Designing a small binder for an Imm8 family immunity protein

The target, an Imm8 family immunity protein from Saccharibacillus, has this sequence: MLKPELQSFTVAQESCGEEADDFLIQIELDIGAESMQGSETFVIDVISPTRLEKTLELNETEFGRGMLITRNYDVSRVRSSIQKRLQTCSGETWAEIASNLSKYFRWEYD

The starting design is a 63-residue minibinder: SELEEAIRRIRERMGDRLPKDWELKQREDGRLYNTLKDPADMAVFNETYRVLRQVRRELKAEQ

Structure prediction before any mutation:
Amino acid sequence: MLKPELQSFTVAQESCGEEADDFLIQIELDIGAESMQGSETFVIDVISPTRLEKTLELNETEFGRGMLITRNYDVSRVRSSIQKRLQTCSGETWAEIASNLSKYFRWEYD
Amino acid sequence: SELEEAIRRIRERMGDRLPKDWELKQREDGRLYNTLKDPADMAVFNETYRVLRQVRRELKAEQ
């Protein structure tokens, strides 16, 4: 069983409103496996309930894949949540790992 | 500069769709990232990311 490994955690885009609980922060994750060289890039949106409500006011519905909903933007907690999710995405091949990761993160080639 | 060229390419591709409050910044390690102060439209938010990704790849390939 190969396990996914987080190699890079980088904010690619951030949108913060006037209030501290109004944020949408898009993070690029470079994820690989222990036995491979290199990584592939996945994306997750870290979004507050307040910001999610604003997006729903504009669009009636929104699909939630690739969202991490959190009350506060605590980088350590966000990173820990992502790391914990990665541990559930093992597989026998990279293709299987990437398929499991895609349940929660958006693969850059999607 | 890399930052100035990236701004020019992003402005060209996004045109009027680029939010007025958009800024492109560069981290100390050289990575480019967007800031948007008050976007409500997820489609625009995702498009600005896709264009940034495109431009970063082009600039890397030209080095």
């Amino acid at each position: 069983m190969l396990k996914p490994e987080l190699q890079s955690f980088t904010v690619a885009q951030e949108s913060c409103g006037e209030e501290a609980d109004d944020f949408l922060i898009q993070i690029e994750l470079d994820i690989g496996a222990e036995s491979m060289q290199g990584s592939e890039t996945f994306v997750i949106d870290v979004i507050s309930p307040t910001r999610l409500e604003k997006t729903l006011e504009l669009n009636e519905t929104e699909f939630g894949r690739g969202m991490l909903i959190t009350r506060n933007y605590d980088v350590s907690r966000v990173r820990s949540s992502i790391q914990k999710r990665l541990q559930t995405c093992s597989g026998e091949t990279w293709a299987e790992i990437a398929s499991n990761l895609s349940k929660y993160f958006r693969w850059e080639y999607d | 500069s890399e930052l100035e060229e990236a701004i020019r390419r992003i402005r060209e591709r996004m045109g009027d769709r680029l939010p007025k409050d958009w800024e492109l910044k560069q981290r100390e390690d050289g990575r480019l990232y967007n800031t948007l102060k008050d976007p409500a439209d997820m489609a625009v938010f995702n498009e600005t990311y896709r264009v940034l990704r495109q431009v970063r790849r082009e600039l890397k390939a030209e080095q």

The site centers on a target strand running from T10 to C16. Nearby strands contribute L24, Q26, E28 and V43, a helix supplies R51, K54, T55 and L58, and loops add E62, R106, E108 and Y109. The binder meets this surface with its second strand, the following loop and its second helix.

All structures and binding outcomes here come from a model, and none is measured. Each design is compared with the parent sequence, meaning the best one so far.

The first design changes Y to I at position 33 and Y to T at position 49. Binder Y33 rests on target A12, while Y49 lies across target A12, Q13, Q26, E28 and V43 and hydrogen-bonds to E28. Predicted affinity is about maintained, and the parent stays. I33 reaches target V11, A12 and E14, while T49 covers less surface but hydrogen-bonds to Q26. Gains and losses may cancel.

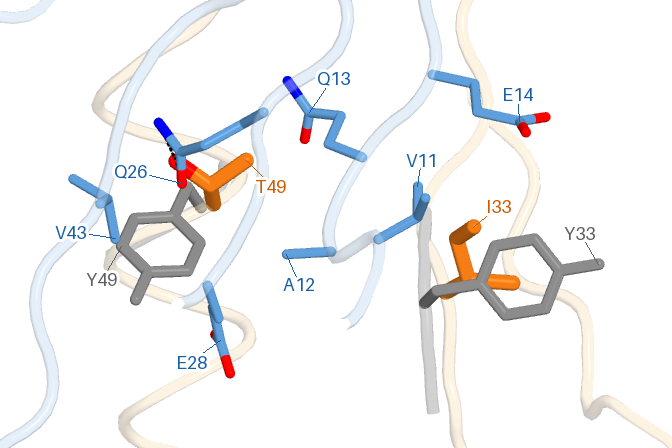
Y to T at position 49 and Y to I at position 33 near target A12, Q13 and Q26, with old side chains gray, new ones orange and target residues blue. Dashes in these pictures mark polar contacts in a single prediction; the text follows the consensus of the predictions, so the two can differ.

Next come R to S at position 27 and R to Q at position 57. Binder R27 grazes target T10, and R57 forms a salt bridge with target E108. The binder is expected to bind much as before, so neither mutation is kept. S27 has no stable contact and Q57 only brushes target D110, suggesting that the salt bridge is dispensable in this setting.

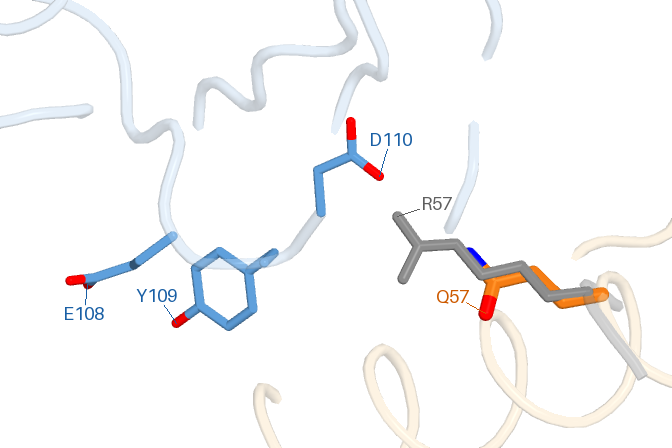
R to Q at position 57, with target E108, Y109 and D110.

Consider N to Y at position 34. Binder N34 pairs its backbone with target A12 and E14, as neighboring strands do in a sheet, and also hydrogen-bonds to target Q13. Against the parent sequence, predicted binding is far worse. Y34 keeps the pairing but loses the bond to Q13. A small amide probably fits this polar spot in a way that a bulky ring cannot.

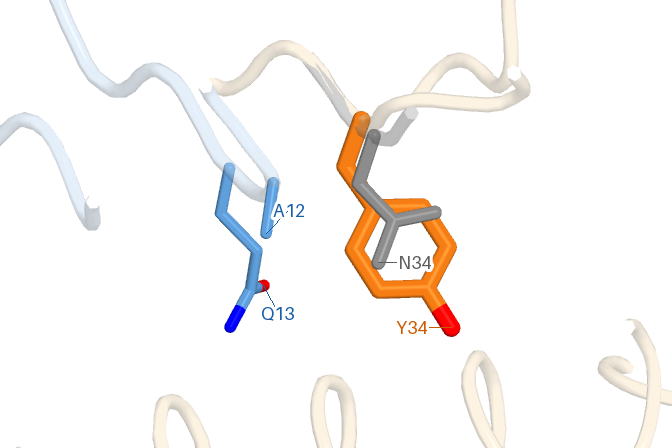
N to Y at position 34, beside target A12 and Q13.

The next design combines Y to E at position 33 with D to G at position 41. The old residues sit against target A12 and L58, respectively. Of parent and variant, the better predicted binder is the parent. E33 touches target V11 but brings a negative charge close to target E14, and G41 all but leaves L58. Repulsion, lost packing or a floppier loop could each contribute.

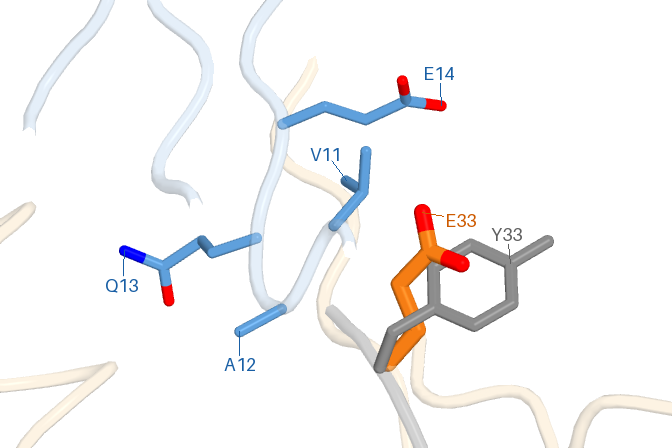
Y to E at position 33, with target V11, A12 and E14.

Now take R to K at position 31 and K to P at position 37. Binder R31 lies against target T10 and hydrogen-bonds to it, while K37, in the loop, skims target S15 to G17 and R51. The computed outcome is a gain in binding, and both mutations enter the parent sequence. K31 has little contact with T10, but the backbone of P37 bonds to S15, and binder D38 gains a salt bridge with R51. Proline may steady the loop, though its effect is not isolated.

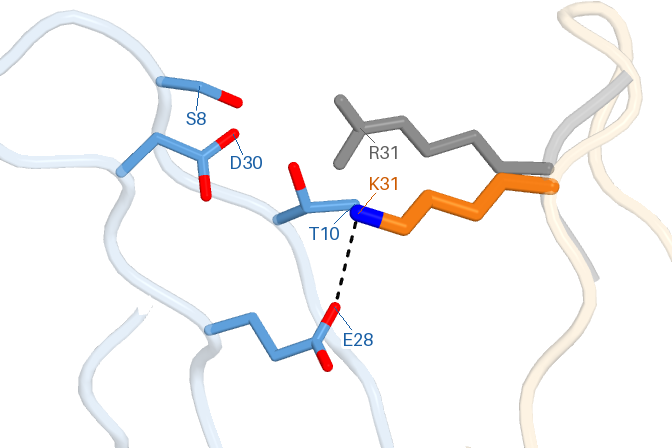
R to K at position 31, near target T10 and E28.

The following mutation is D to N at position 38. Binder D38 contacts target G17 and forms salt bridges with R51 and K54, but also sits near the negatively charged target D22. Predicted affinity improves, and N38 is carried forward. N38 itself hardly touches the target, yet binder P37 and P39 make new contacts with R51. Removing the charge may relieve repulsion from D22 and let the loop settle, evidently outweighing the lost salt bridges.

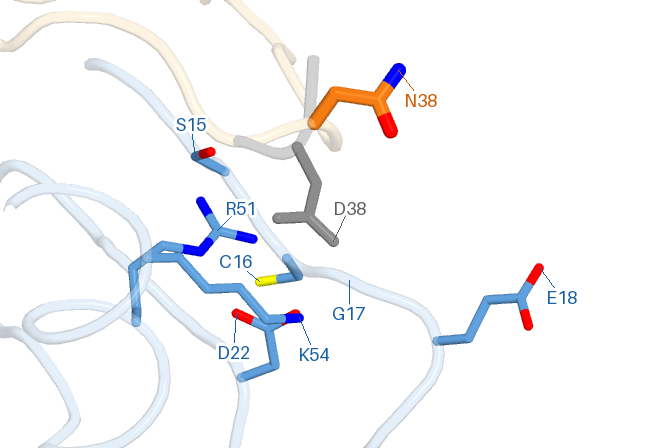
D to N at position 38, with target G17, D22, R51 and K54.

Another design makes Y to F at position 49 and R to E at position 57. The Y49 hydroxyl bonds to target E28, and in this parent R57 engages both target E108 and Y109. The binder is now predicted to bind less readily, and the parent stands. F49 preserves the ring's packing but cannot make that hydrogen bond, and E57 has no lasting contact. Binder T48 also loses its bond to target Q13. Either mutation could be responsible.

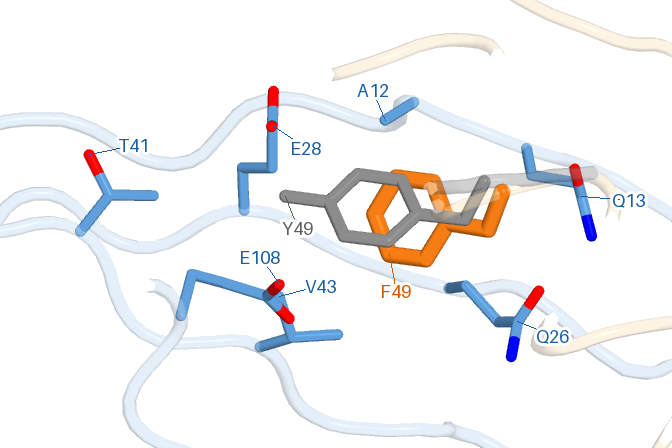
Y to F at position 49, among target Q13, Q26, E28 and V43.

Turn to L to P at position 36, where the binder's backbone pairs with target E14 and bonds to S15. Relative to the parent sequence, modelled binding is far worse. P36 retains the S15 bond but loses the pairing with E14. Proline has no backbone NH to donate, which likely explains why it suits this position so poorly.

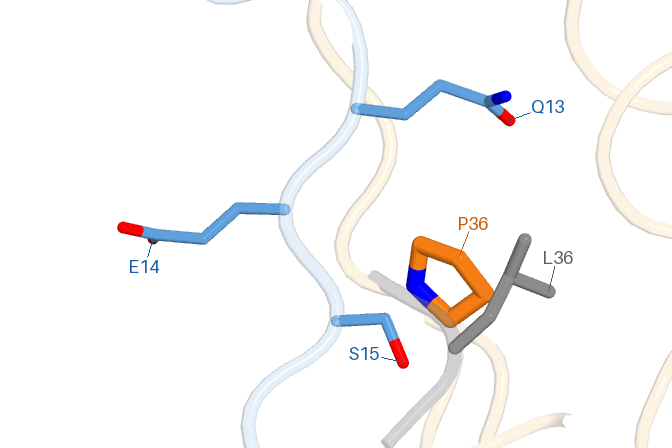
L to P at position 36, alongside target Q13, E14 and S15.

Next are N to R at position 34 and D to H at position 41. Binder N34 holds target A12, Q13 and E14, whereas D41 now only grazes target L58 and N59. Of the two sequences, the parent is by far the better predicted binder. The model finds no reliable placement for the variant, so its contacts cannot be read. Trouble with a large residue at 34 would fit the tyrosine result, but H41 may contribute.

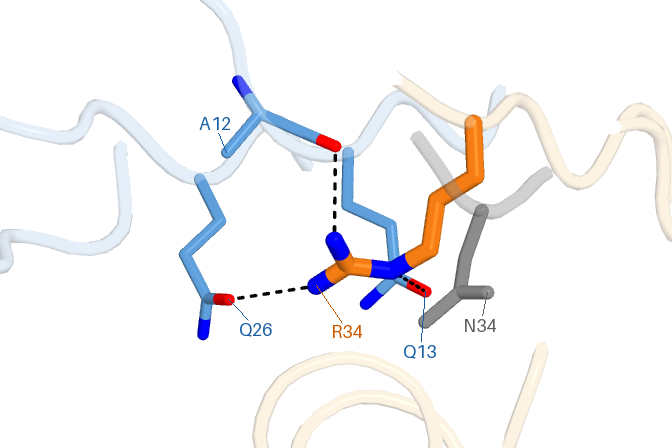
N to R at position 34, with target A12, Q13 and Q26.

Now P changes to N at position 37 and A to H at position 40. The P37 backbone bonds to target R51, and A40 is at the fringe of target L58. The predicted outcome is a loss of binding, and neither is retained. H40 gains packing and a hydrogen bond with target K54, but N37 loses the R51 bond. Giving up proline's rigidity may cost more than histidine adds.

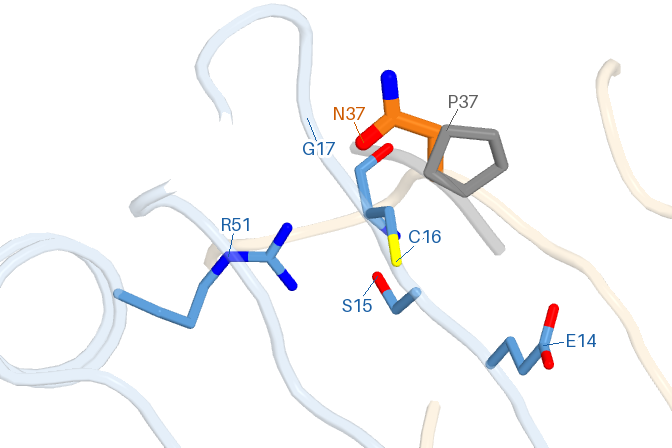
P to N at position 37, near target S15, C16, G17 and R51.

The next pair is Y to K at position 49 and R to I at position 56. Both old residues engage target E28, Y49 through a hydrogen bond and R56 through a salt bridge. Predicted affinity worsens sharply. K49 keeps its backbone bond to target Q13 but packs only against Q26, and I56 has no steady partner. Since threonine at 49 is tolerated in an earlier design that retains R56, abandoning E28 from both positions may be the problem.

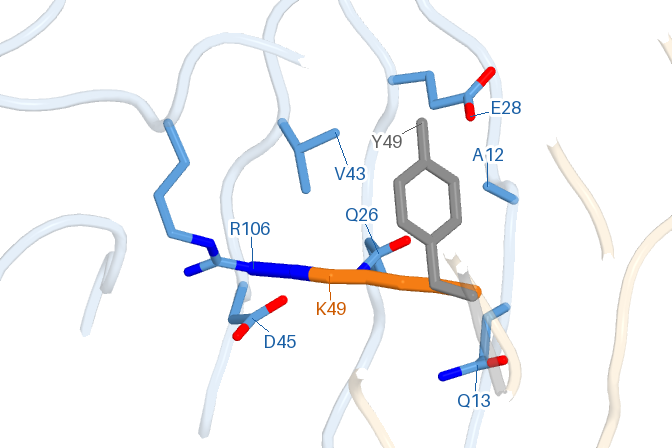
Y to K at position 49, with target Q13, Q26 and E28.

Y to F at position 49 now comes with R to A at position 57, replacing the partners of target E28 and of E108 and Y109. The binder is expected to bind less readily than the parent. F49 again packs without the hydrogen bond, and A57 makes no stable contact. A negative charge at 57 is therefore not needed for a loss. The missing hydroxyl is a plausible cause, but both phenylalanine designs also remove R57.

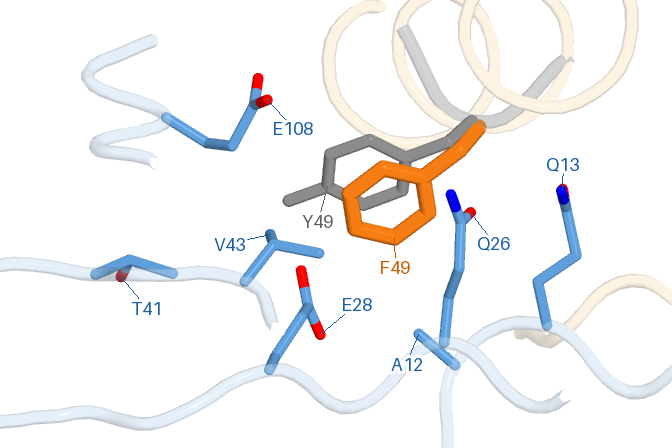
Y to F at position 49, with target Q26, E28 and E108.

Consider A to E at position 40 and N to Q at position 46. Binder A40 brushes target L58, and N46 hydrogen-bonds to target Q26. Against the parent sequence, computed binding is worse. E40 remains peripheral, while the longer Q46 bonds to target Q26, D45 and R106. These contacts do not explain the loss, and they show that extra hydrogen bonds need not improve a prediction.

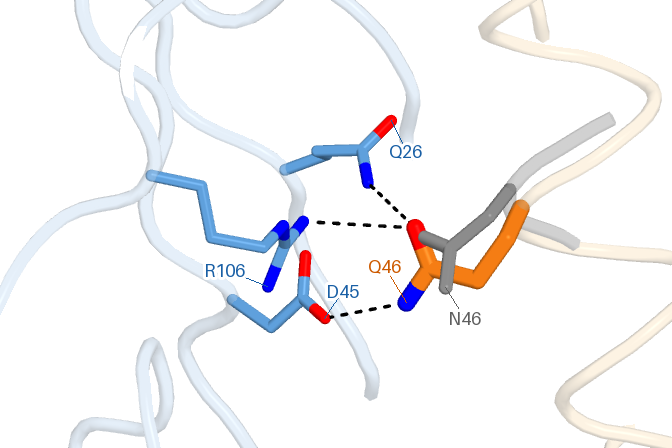
N to Q at position 46, with target Q26, D45 and R106.

Another design has Y to F at position 33, which rests on target A12, and A to R at position 40, near target L58. The better predicted binder is the parent, by a wide margin. The new residues touch much what the old ones do, although contacts with target Q13, E62 and Y109 are lost elsewhere. Arginine might be unwelcome near target K54, but the cause is unclear.

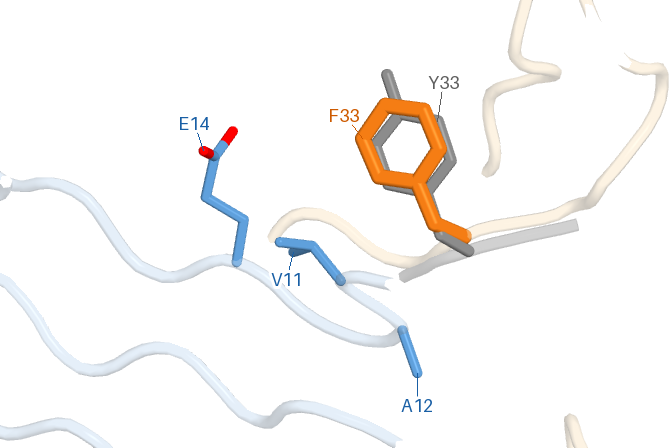
Y to F at position 33, with target V11, A12 and E14.

Then come P to L at position 37 and L to H at position 52. Binder P37 supplies a backbone bond to target R51, and L52, in the helix, just reaches target A12. The modelled outcome is a large loss of binding. L37 drops that bond, binder P39 comes away from target R51 and K54, and H52 remains marginal. The loop may again miss its proline, or histidine may disturb the binder's own packing.

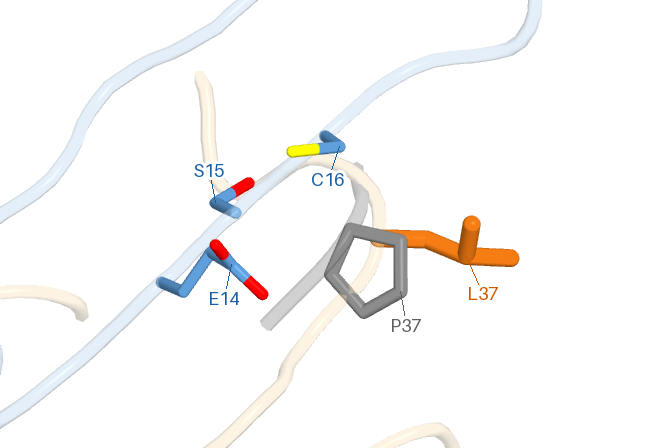
P to L at position 37, beside target E14, S15 and C16.

Next, P changes to V at position 39 and M to L at position 42. Binder P39 leans on target R51 and K54, and M42 on target L24, T55 and E62. Predicted affinity improves, and both mutations join the parent sequence. The V39 backbone bonds to target S15 and R51, and binder N38 gains a backbone bond to S15. L42 keeps T55 and E62 but leaves L24. Valine restores a backbone NH, which may help the loop fit, though leucine could share the credit.

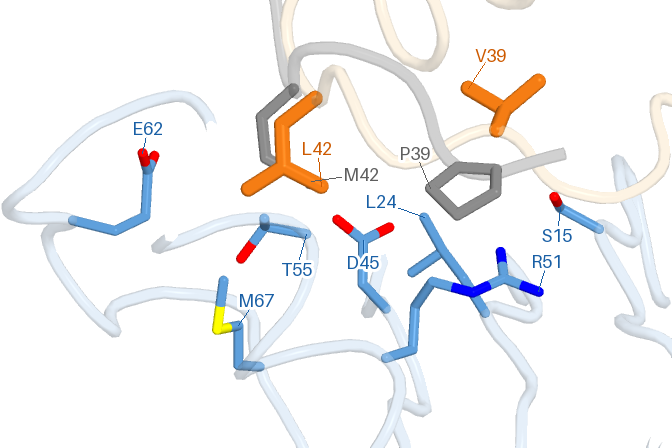
M to L at position 42 and P to V at position 39, with target S15, R51, T55 and E62.

Take L to V at position 52, a residue with only a glancing contact to target A12. The binder is now predicted to bind less readily, so leucine stays. V52 has no stable target contact, and binder contacts with target T10, E14 and R106 disappear. The effect may be indirect, since valine is shorter and less favorable in helices.

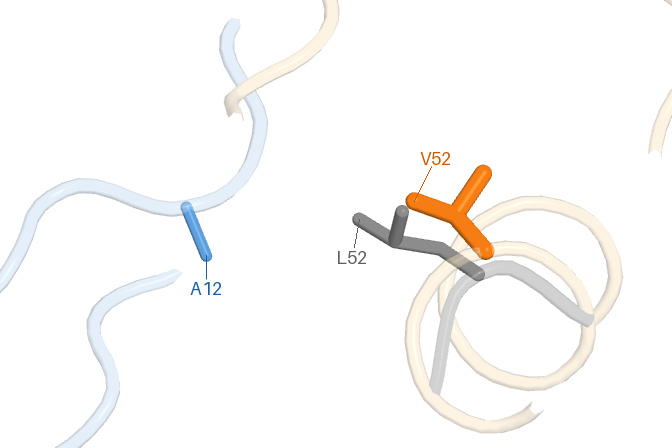
L to V at position 52, near target A12.

The best design overall carries K31, P37, N38, V39 and L42. It has a confidently modelled interface and is predicted to bind far better than the start.

Its sequence is: SELEEAIRRIRERMGDRLPKDWELKQREDGKLYNTLPNVADLAVFNETYRVLRQVRRELKAEQ

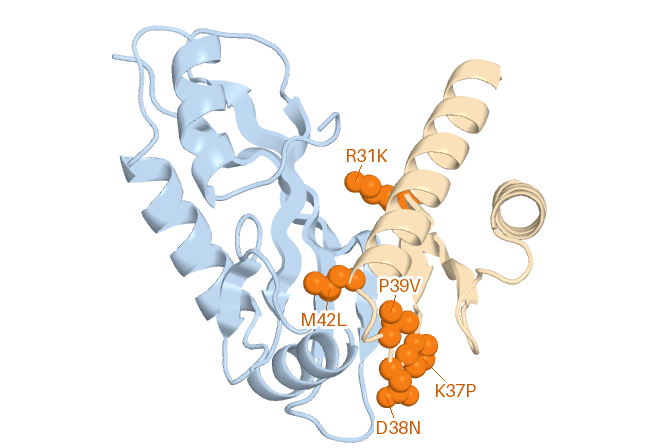
The final complex, with the target pale blue, the binder pale orange and side chains that differ from the start as orange spheres.

For this target, the predictions favor backbone pairing with A12 and E14, made by a small polar N34 and a residue with a free NH at binder position 36. In the loop beside target S15 and R51, they favor proline at 37, neutral asparagine at 38 and valine at 39, accompanied by leucine at 42 against target T55 and E62.

On the binder's helix, the favored design places aromatic F45 and Y49 over target Q13 and Q26, with T48 and N46 as hydrogen-bond partners. Y49 and the positive R56 engage target E28, and leucine is preferred to valine at 52. The predictions argue most clearly against bulk at 34, proline at 36 and aspartate at 38. Evidence from paired mutations also cautions against an acid at 33, larger residues at 40 and leaving target E28 without its partners.